The target is a BspA family leucine-rich repeat surface protein from Helicobacter japonicus, possibly just one domain of it. The site is a run of loops near the C-terminal end of the sequence shown, where hydrophobic side chains mix with polar and acidic ones.

Target: MSHKIGQSLKNLVKDKKIYLGDIDVSKVRDFTSLFEKSRRKDFSGIESWETSHVTTMRKCFCGAVHFNENIESWNVSKVKNMSQMFMATDTFNQPLNKWDTSSVTNMSEMFESATSINPLINGR

Starting nanobody: DVQLQESGGGLVQAGGSLRLSCAASGSIDSINILGWWRQAPGKEREFVARIFGLSNTGLADSVKGRFTISIDSAENTLALQMNRLKPEDTAVYYCFAESGRSYWGQGTQVTVSS

In silico complex, binder last:
């Protein structure tokens, strides 16, 4: 299933009945706000997405309170912007170790208010 | 609010090693991203290394296999171990932290002689 960048893909993923693994994102460059404030509980299939052309993931899961799928398989090597990507997520705690983030120049607020992420440093 | 202070820069021969440290102090609630950027004369600031959420690490391709980033959470100290240094690594190295907003250190000079 091939979809246009932007509004069409956002509208498609809002339909919680659609299996995300059926969506062809291999030509998509822009994941901005794709699942922002999503109430989806089942993100299965997203791990199979071909993301090698994506250049921004700004706010992709911002406020996606049930999101906790392992997406280490995503190719993020061309991504430049991950700002607010997991901001205000409630349950996300999956590893990201396999990601090549060397092209990312903006991670502002990537984990802001992400309640399942333990801080690297805190002043307690 | 947060203050970052780098140390450990200096002059070293090519092939040598240096260890940079960055001490975080001040009013810290939580920091989920820490890292190092560098700027050589006449060039733009470039990414070197970071630690982010759940202790994931990332390194620029140019330093993979030579540099190691680590954190001492008990001392609130970020470290960059730099091995097999090359003249191309000569730059001012900046510590970076993100906690709702970005914080930068003032930088420490690393000079690698050929």
């Amino acid at each position: 299933m091939s979809h246009k960048i932007g509004q069409s893909l956002k509208n498609l993923v809002k339909d919680k009945k659609i299996y995300l693994g059926d969506i062809d994102v291999s030509k998509v460059r822009d994941f901005t706000s794709l699942f922002e404030k999503s109430r989806r509980k089942d993100f299965s299939g997203i791990e199979s997405w071909e993301t090698s052309h994506v250049t921004t993931m700004r706010k992709c899961f911002c406020g996606a309170v049930h999101f906790n799928e392992n997406i280490e398989s995503w190719n993020v090597s061309k991504v430049k912007n991950m700002s607010q990507m997991f901001m205000a997520t409630d349950t996300f705690n999956q590893p990201l170790n396999k990601w090549d983030t060397s092209s990312v120049t903006n991670m502002s607020e990537m984990f802001e208010s992400a309640t399942s992420i333990n801080p690297l440093i805190n002043g307690r | 609010d947060v203050q970052l202070q780098e140390s450990g820069g200096g002059l070293v021969q090519a092939g040598g090693s240096l260890r940079l440290s960055c001490a975080a102090s001040g009013s810290i609630d939580s920091i989920n991203i820490l890292g190092w950027w560098r700027q050589a004369p006449g060039k733009e600031r470039e990414f070197v290394a970071r630690i982010f959420g759940l202790s994931n690490t990332g390194l620029a391709d140019s330093v993979k296999g030579r540099f190691t980033i680590s954190i001492d959470s008990a001392e609130n100290t970020l470290a960059l171990q730099m091995n097999r240094l090359k003249p191309e690594d000569t730059a001012v190295y900046y510590c970076f932290a993100e906690s709702g907003r970005s914080y930068w250190g003032q930088g420490t000079q690393v000079t690698v002689s050929s």

Numbering is sequential along each chain and follows no antibody scheme. All structures and effects on binding described here are computed, and none is measured. Each mutant is built on and compared with the template, the best design so far.

We begin with D29S/I33L/L54G. In the nanobody's CDR1, D29 grazes target I121, N122 and G123, and I33 rests on target M107; in CDR2, L54 lies against target N93, Q94 and I117. The mutant ranks far lower. It has no reliable pose, and the three changes cannot be judged separately.

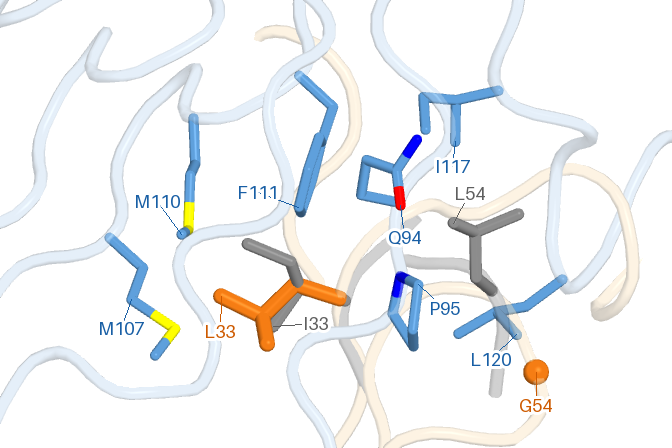
L54G and I33L overlaid on the template's pose near target Q94, M107 and I117, with old side chains gray, new ones orange and target residues blue. Only one of the repeated predictions is pictured each time, with dashes for its possible hydrogen bonds; the description keeps to bonds found in a majority of the models.

I33Y puts an aromatic ring in place of the isoleucine that meets target M107. Predicted affinity falls steeply. The model cannot place the nanobody with confidence, perhaps because tyrosine is too bulky for this spot.

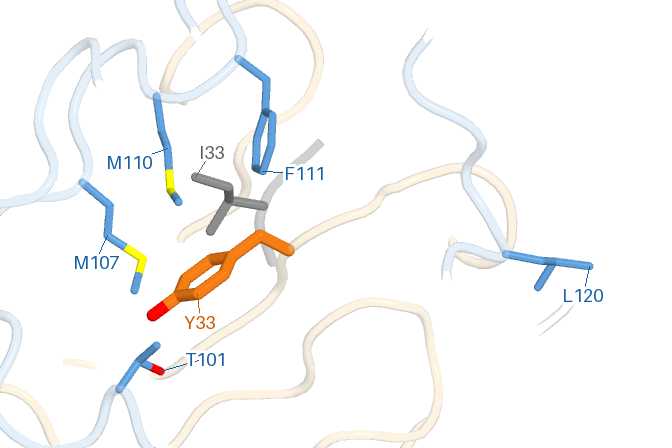
I33Y with target M107, M110 and F111.

N32E alters the neighbouring CDR1 residue, which leans on target F111. This is a poorer predicted binder. Glutamate still touches F111, so the contacts do not explain the loss, though a charge beside an aromatic ring may be costly to desolvate.

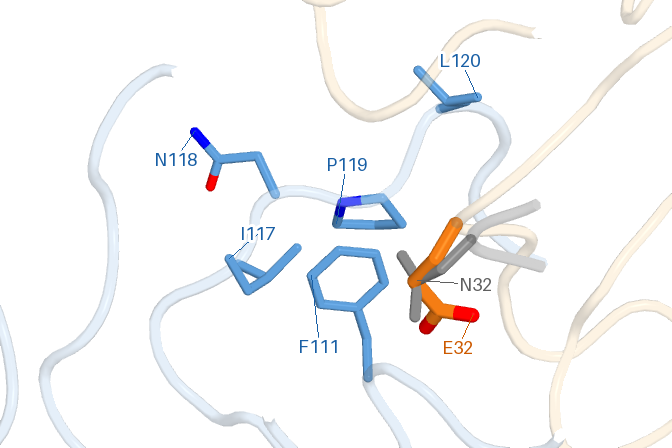
N32E with target F111, I117 and P119.

L54G, now alone, removes the side chain lying against target N93, Q94 and I117. The modelled interface deteriorates badly, and no dependable pose remains. Glycine probably gives up useful hydrophobic packing and loosens CDR2, which could be enough to account for the first mutant too.

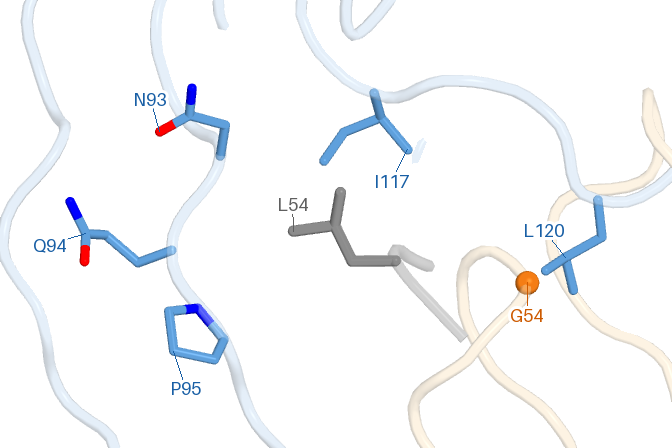
L54G overlaid on the template's pose, with target N93, Q94 and I117.

In L34V/S55H/N56V, the original L34 contacts target I121, S55 brushes target N97 and L120, and N56 packs and hydrogen-bonds with target L96 and N97. The mutant ranks lower, and its pose is uncertain. Valine cannot make the side-chain hydrogen bonds of N56, but either of the other changes may contribute.

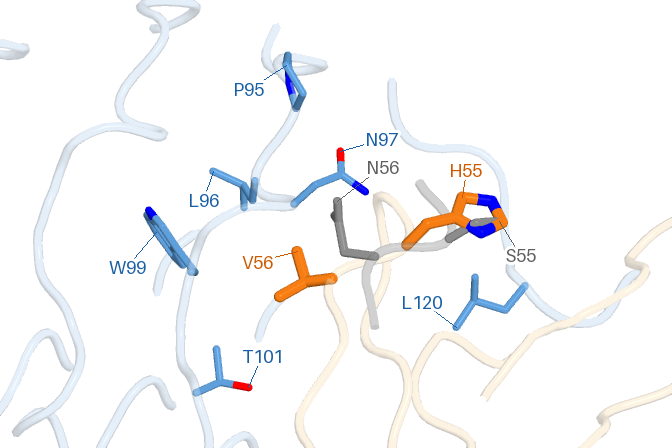
N56V and S55H with target L96, N97 and L120.

R50F replaces a CDR2 arginine that hydrogen-bonds to target T101 and the backbones of T101 and V104, while lying against target M107. Predicted affinity falls a long way, with no trustworthy pose. Phenylalanine has no side-chain donors, so the likely cost is that polar anchor.

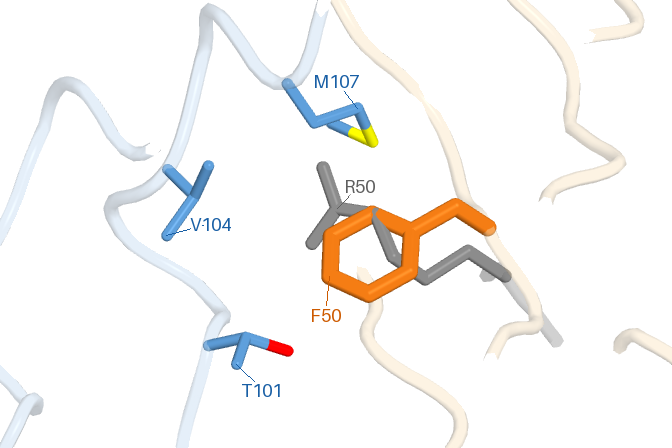
R50F with target T101, V104 and M107.

Next comes I31T/N32T/F52Y. I31 pairs its backbone with target L120 and I121 and packs against the latter, N32 meets target F111, and F52 sits among target L96, T101 and F111. The result is a much poorer predicted binder without a settled pose. Adding hydroxyls to largely hydrophobic contacts may be the trouble, though no one change can be blamed.

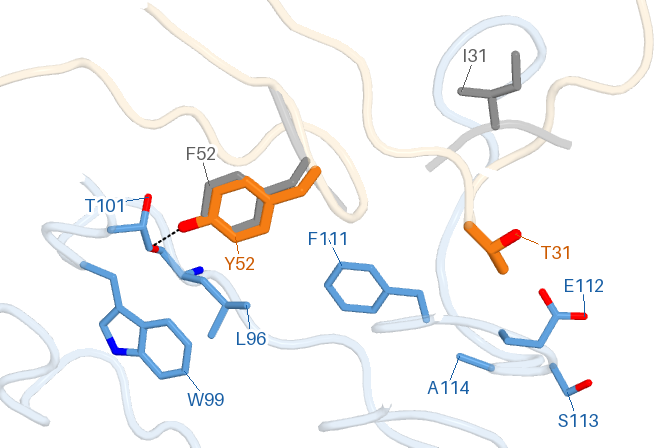
F52Y and I31T with target L96, T101 and F111.

G100R adds a side chain in CDR3, where the glycine only skims target E109. The modelled interface improves greatly. The arginine lies against E109 and forms salt bridges with target E109 and E112. Nanobody E98 also gains hydrogen bonds to the backbone of target M107 and S108, and framework S73 gains one to that of target L120. A positive charge reaching an acidic pair is the likely explanation, and this mutant becomes the template.

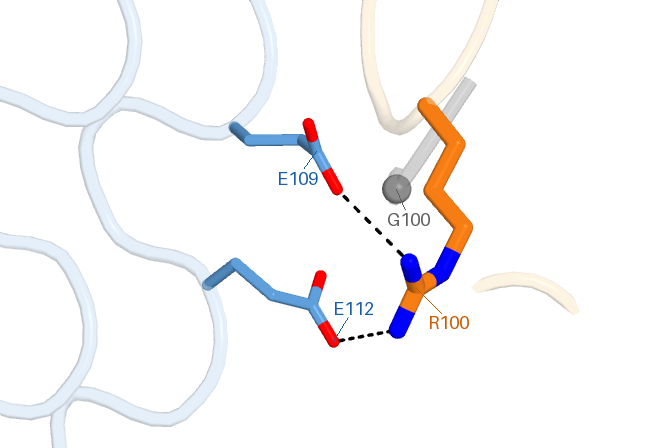
G100R with target E109 and E112.

L54R brings arginine to CDR2, where the leucine now contacts target N93 and I117. It ranks far below the new template and has no credible pose. A long, charged side chain is presumably a poor match for the nonpolar surface of I117.

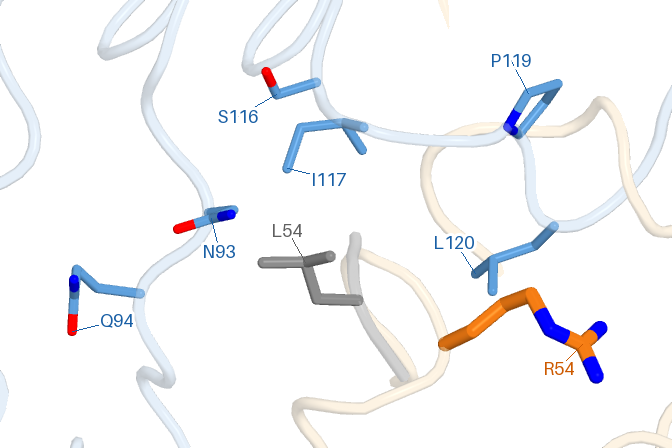
L54R overlaid on the template's pose, with target N93, Q94 and I117.

G53I/T57V/L59S lies wholly within CDR2. G53 lightly touches target F111, I117 and L120, the T57 backbone hydrogen-bonds to target N97, and L59 has no consistent contact. Predicted affinity falls sharply. I53 does pack against target F111, I117, P119 and L120, but V57 only grazes N97, and the bonds from nanobody N56 to N97 and from S73 to L120 disappear. The added bulk may displace the loop, though the changes are not separated.

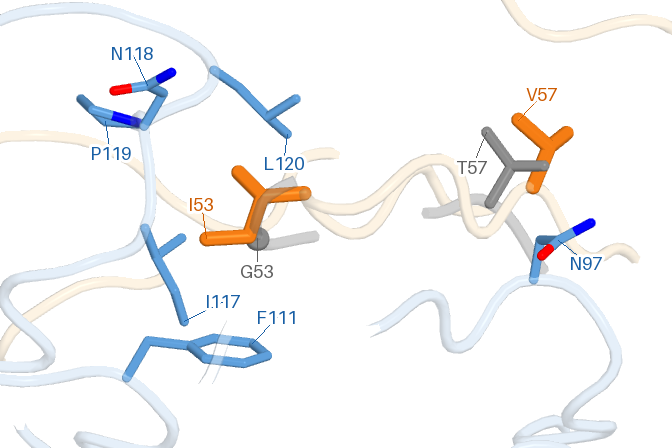
G53I and T57V with target N97, F111, I117 and L120.

N32L/L54V/E98D touches each CDR. N32 rests on target F111, L54 on target N93 and I117, and E98 packs and hydrogen-bonds with target M107 and S108. The modelled interface deteriorates severely, leaving the pose unresolved. Valine and aspartate are both shorter than what they replace, so lost reach is one possibility.

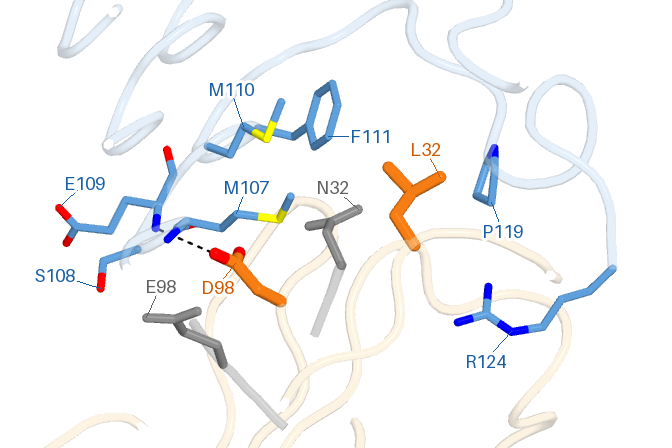
N32L and E98D with target M107, S108 and F111.

With N32D/I33L/F52G, all three original residues contact target F111; I33 also meets target M107, and F52 target L96. This mutant is a far poorer predicted binder, with no convincing pose. Removing the ring probably leaves a cavity, and the new acid may add to the cost.

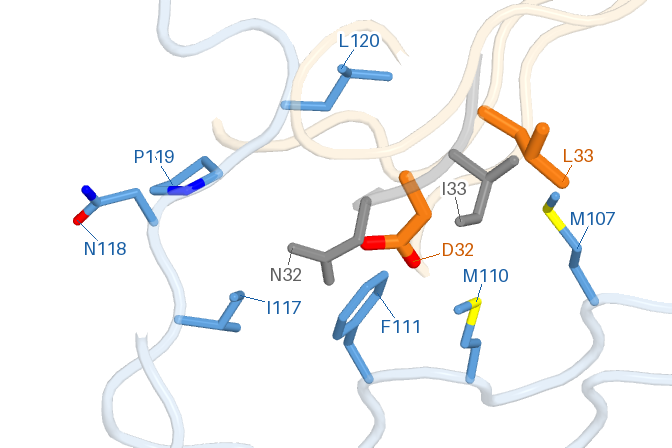
N32D and I33L with target M107, M110 and F111.

E98S shortens the CDR3 residue that packs against target M107 and S108 and bonds to their backbone. It ranks much lower, and the model finds no firm placement. Serine is probably too short to reach that stretch.

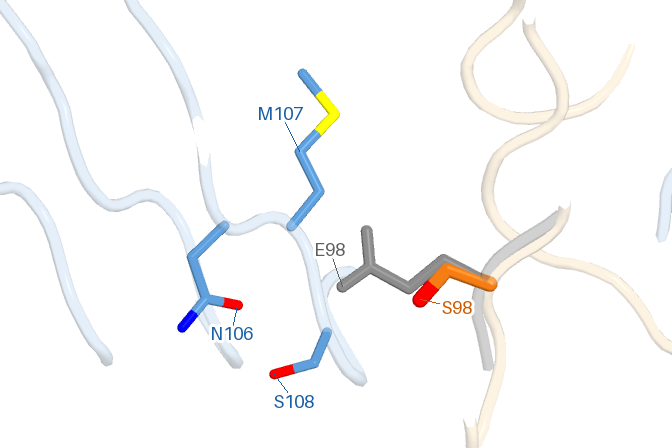
E98S overlaid on the template's pose, with target N106, M107 and S108.

G26R/F52M/L54A combines a CDR1 position lacking any regular contact with F52, against target L96 and F111, and L54, against target N93 and I117. Predicted affinity falls heavily, and the pose is unreliable. Trimming both hydrophobic CDR2 residues is a plausible cause, although R26 is not tested alone.

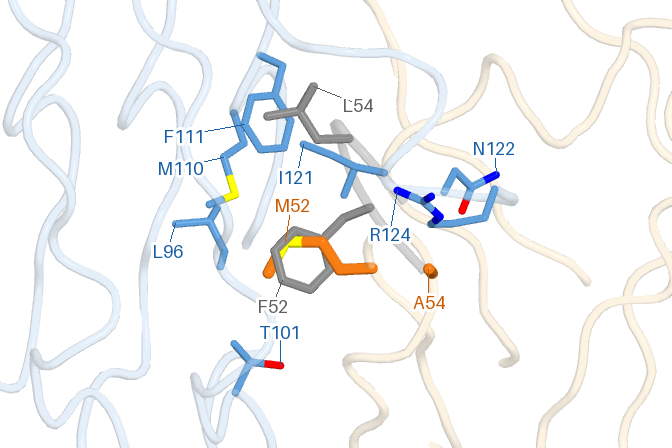
F52M and L54A with target L96, T101 and F111.

In S30R/I33V/R50L, the changes replace S30 on target P119, I33 on target M107 and F111, and R50 with its bonds to target T101 and V104. The mutant is a much poorer predicted binder. R30 only brushes the target, V33 keeps M107 but loses F111, and L50 keeps M107 but none of the hydrogen bonds. That last loss echoes R50F, though all three changes may matter.

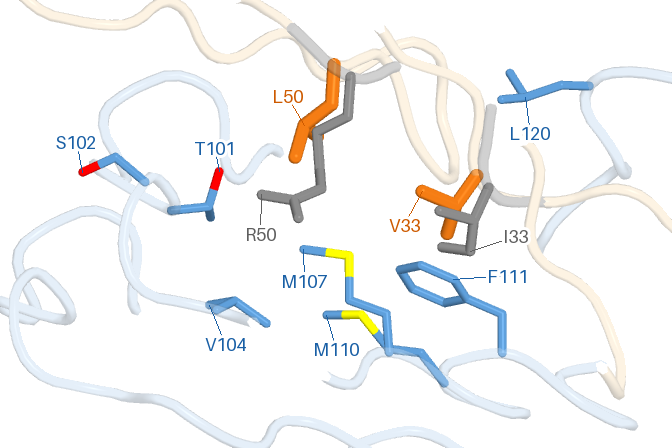
R50L and I33V with target T101, V104, M107 and F111.

D29Y/N56Y/E98Q replaces D29, which grazes target I121 and G123; N56, bonded to target L96 and N97; and E98, bonded to the backbone of target M107 and S108. The mutant ranks far higher and becomes the template. Y56 gives up the asparagine's hydrogen bonds but packs against target L96, N97, W99 and T101, bonding to T101 and the W99 backbone. Y29 remains peripheral, and Q98 keeps the packing without the hydrogen bonds. Nanobody F52 gains contact with target M107 and L54 with target L96, while S99 and R100 lose a backbone bond and packing, respectively, with target E109. The broader footprint of Y56 is an attractive explanation, but removing two negative charges may also help, and no mutant isolates either effect.

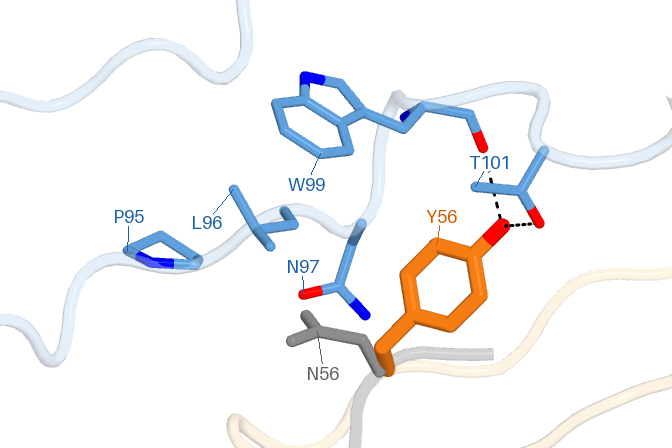
N56Y with target L96, N97, W99 and T101.

The best design overall is therefore D29Y/N56Y/E98Q/G100R, a far better predicted binder than the start, with a confidently modelled interface.

Final nanobody: DVQLQESGGGLVQAGGSLRLSCAASGSIYSINILGWWRQAPGKEREFVARIFGLSYTGLADSVKGRFTISIDSAENTLALQMNRLKPEDTAVYYCFAQSRRSYWGQGTQVTVSS

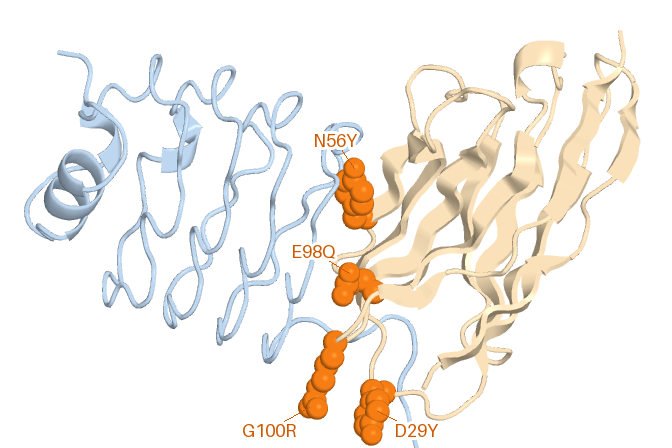
The whole final complex, with the target pale blue, the nanobody pale orange and side chains that differ from the start as orange spheres.

For this target, the predictions favor a closely fitted hydrophobic core: nanobody I33, F52 and L54 against target L96, M107, F111 and I117, with I31 pairing along target L120 and I121. Around it, they favor arginine at nanobody position 50 to hydrogen-bond with target T101 and V104, and arginine at 100 beside the acidic pair, where the salt bridge to target E112 persists. Position 98 seems to need the length of glutamate or glutamine rather than a charge. Tyrosine at 56 looks well suited to target W99 and T101, though it is seen only in combination.

The predictions argue against glycine or arginine at nanobody position 54, tyrosine at 33, glutamate at 32, a hydrophobic residue at 50 and serine at 98. Less certainly, they also discourage losing the ring at 52 or adding bulk at 53.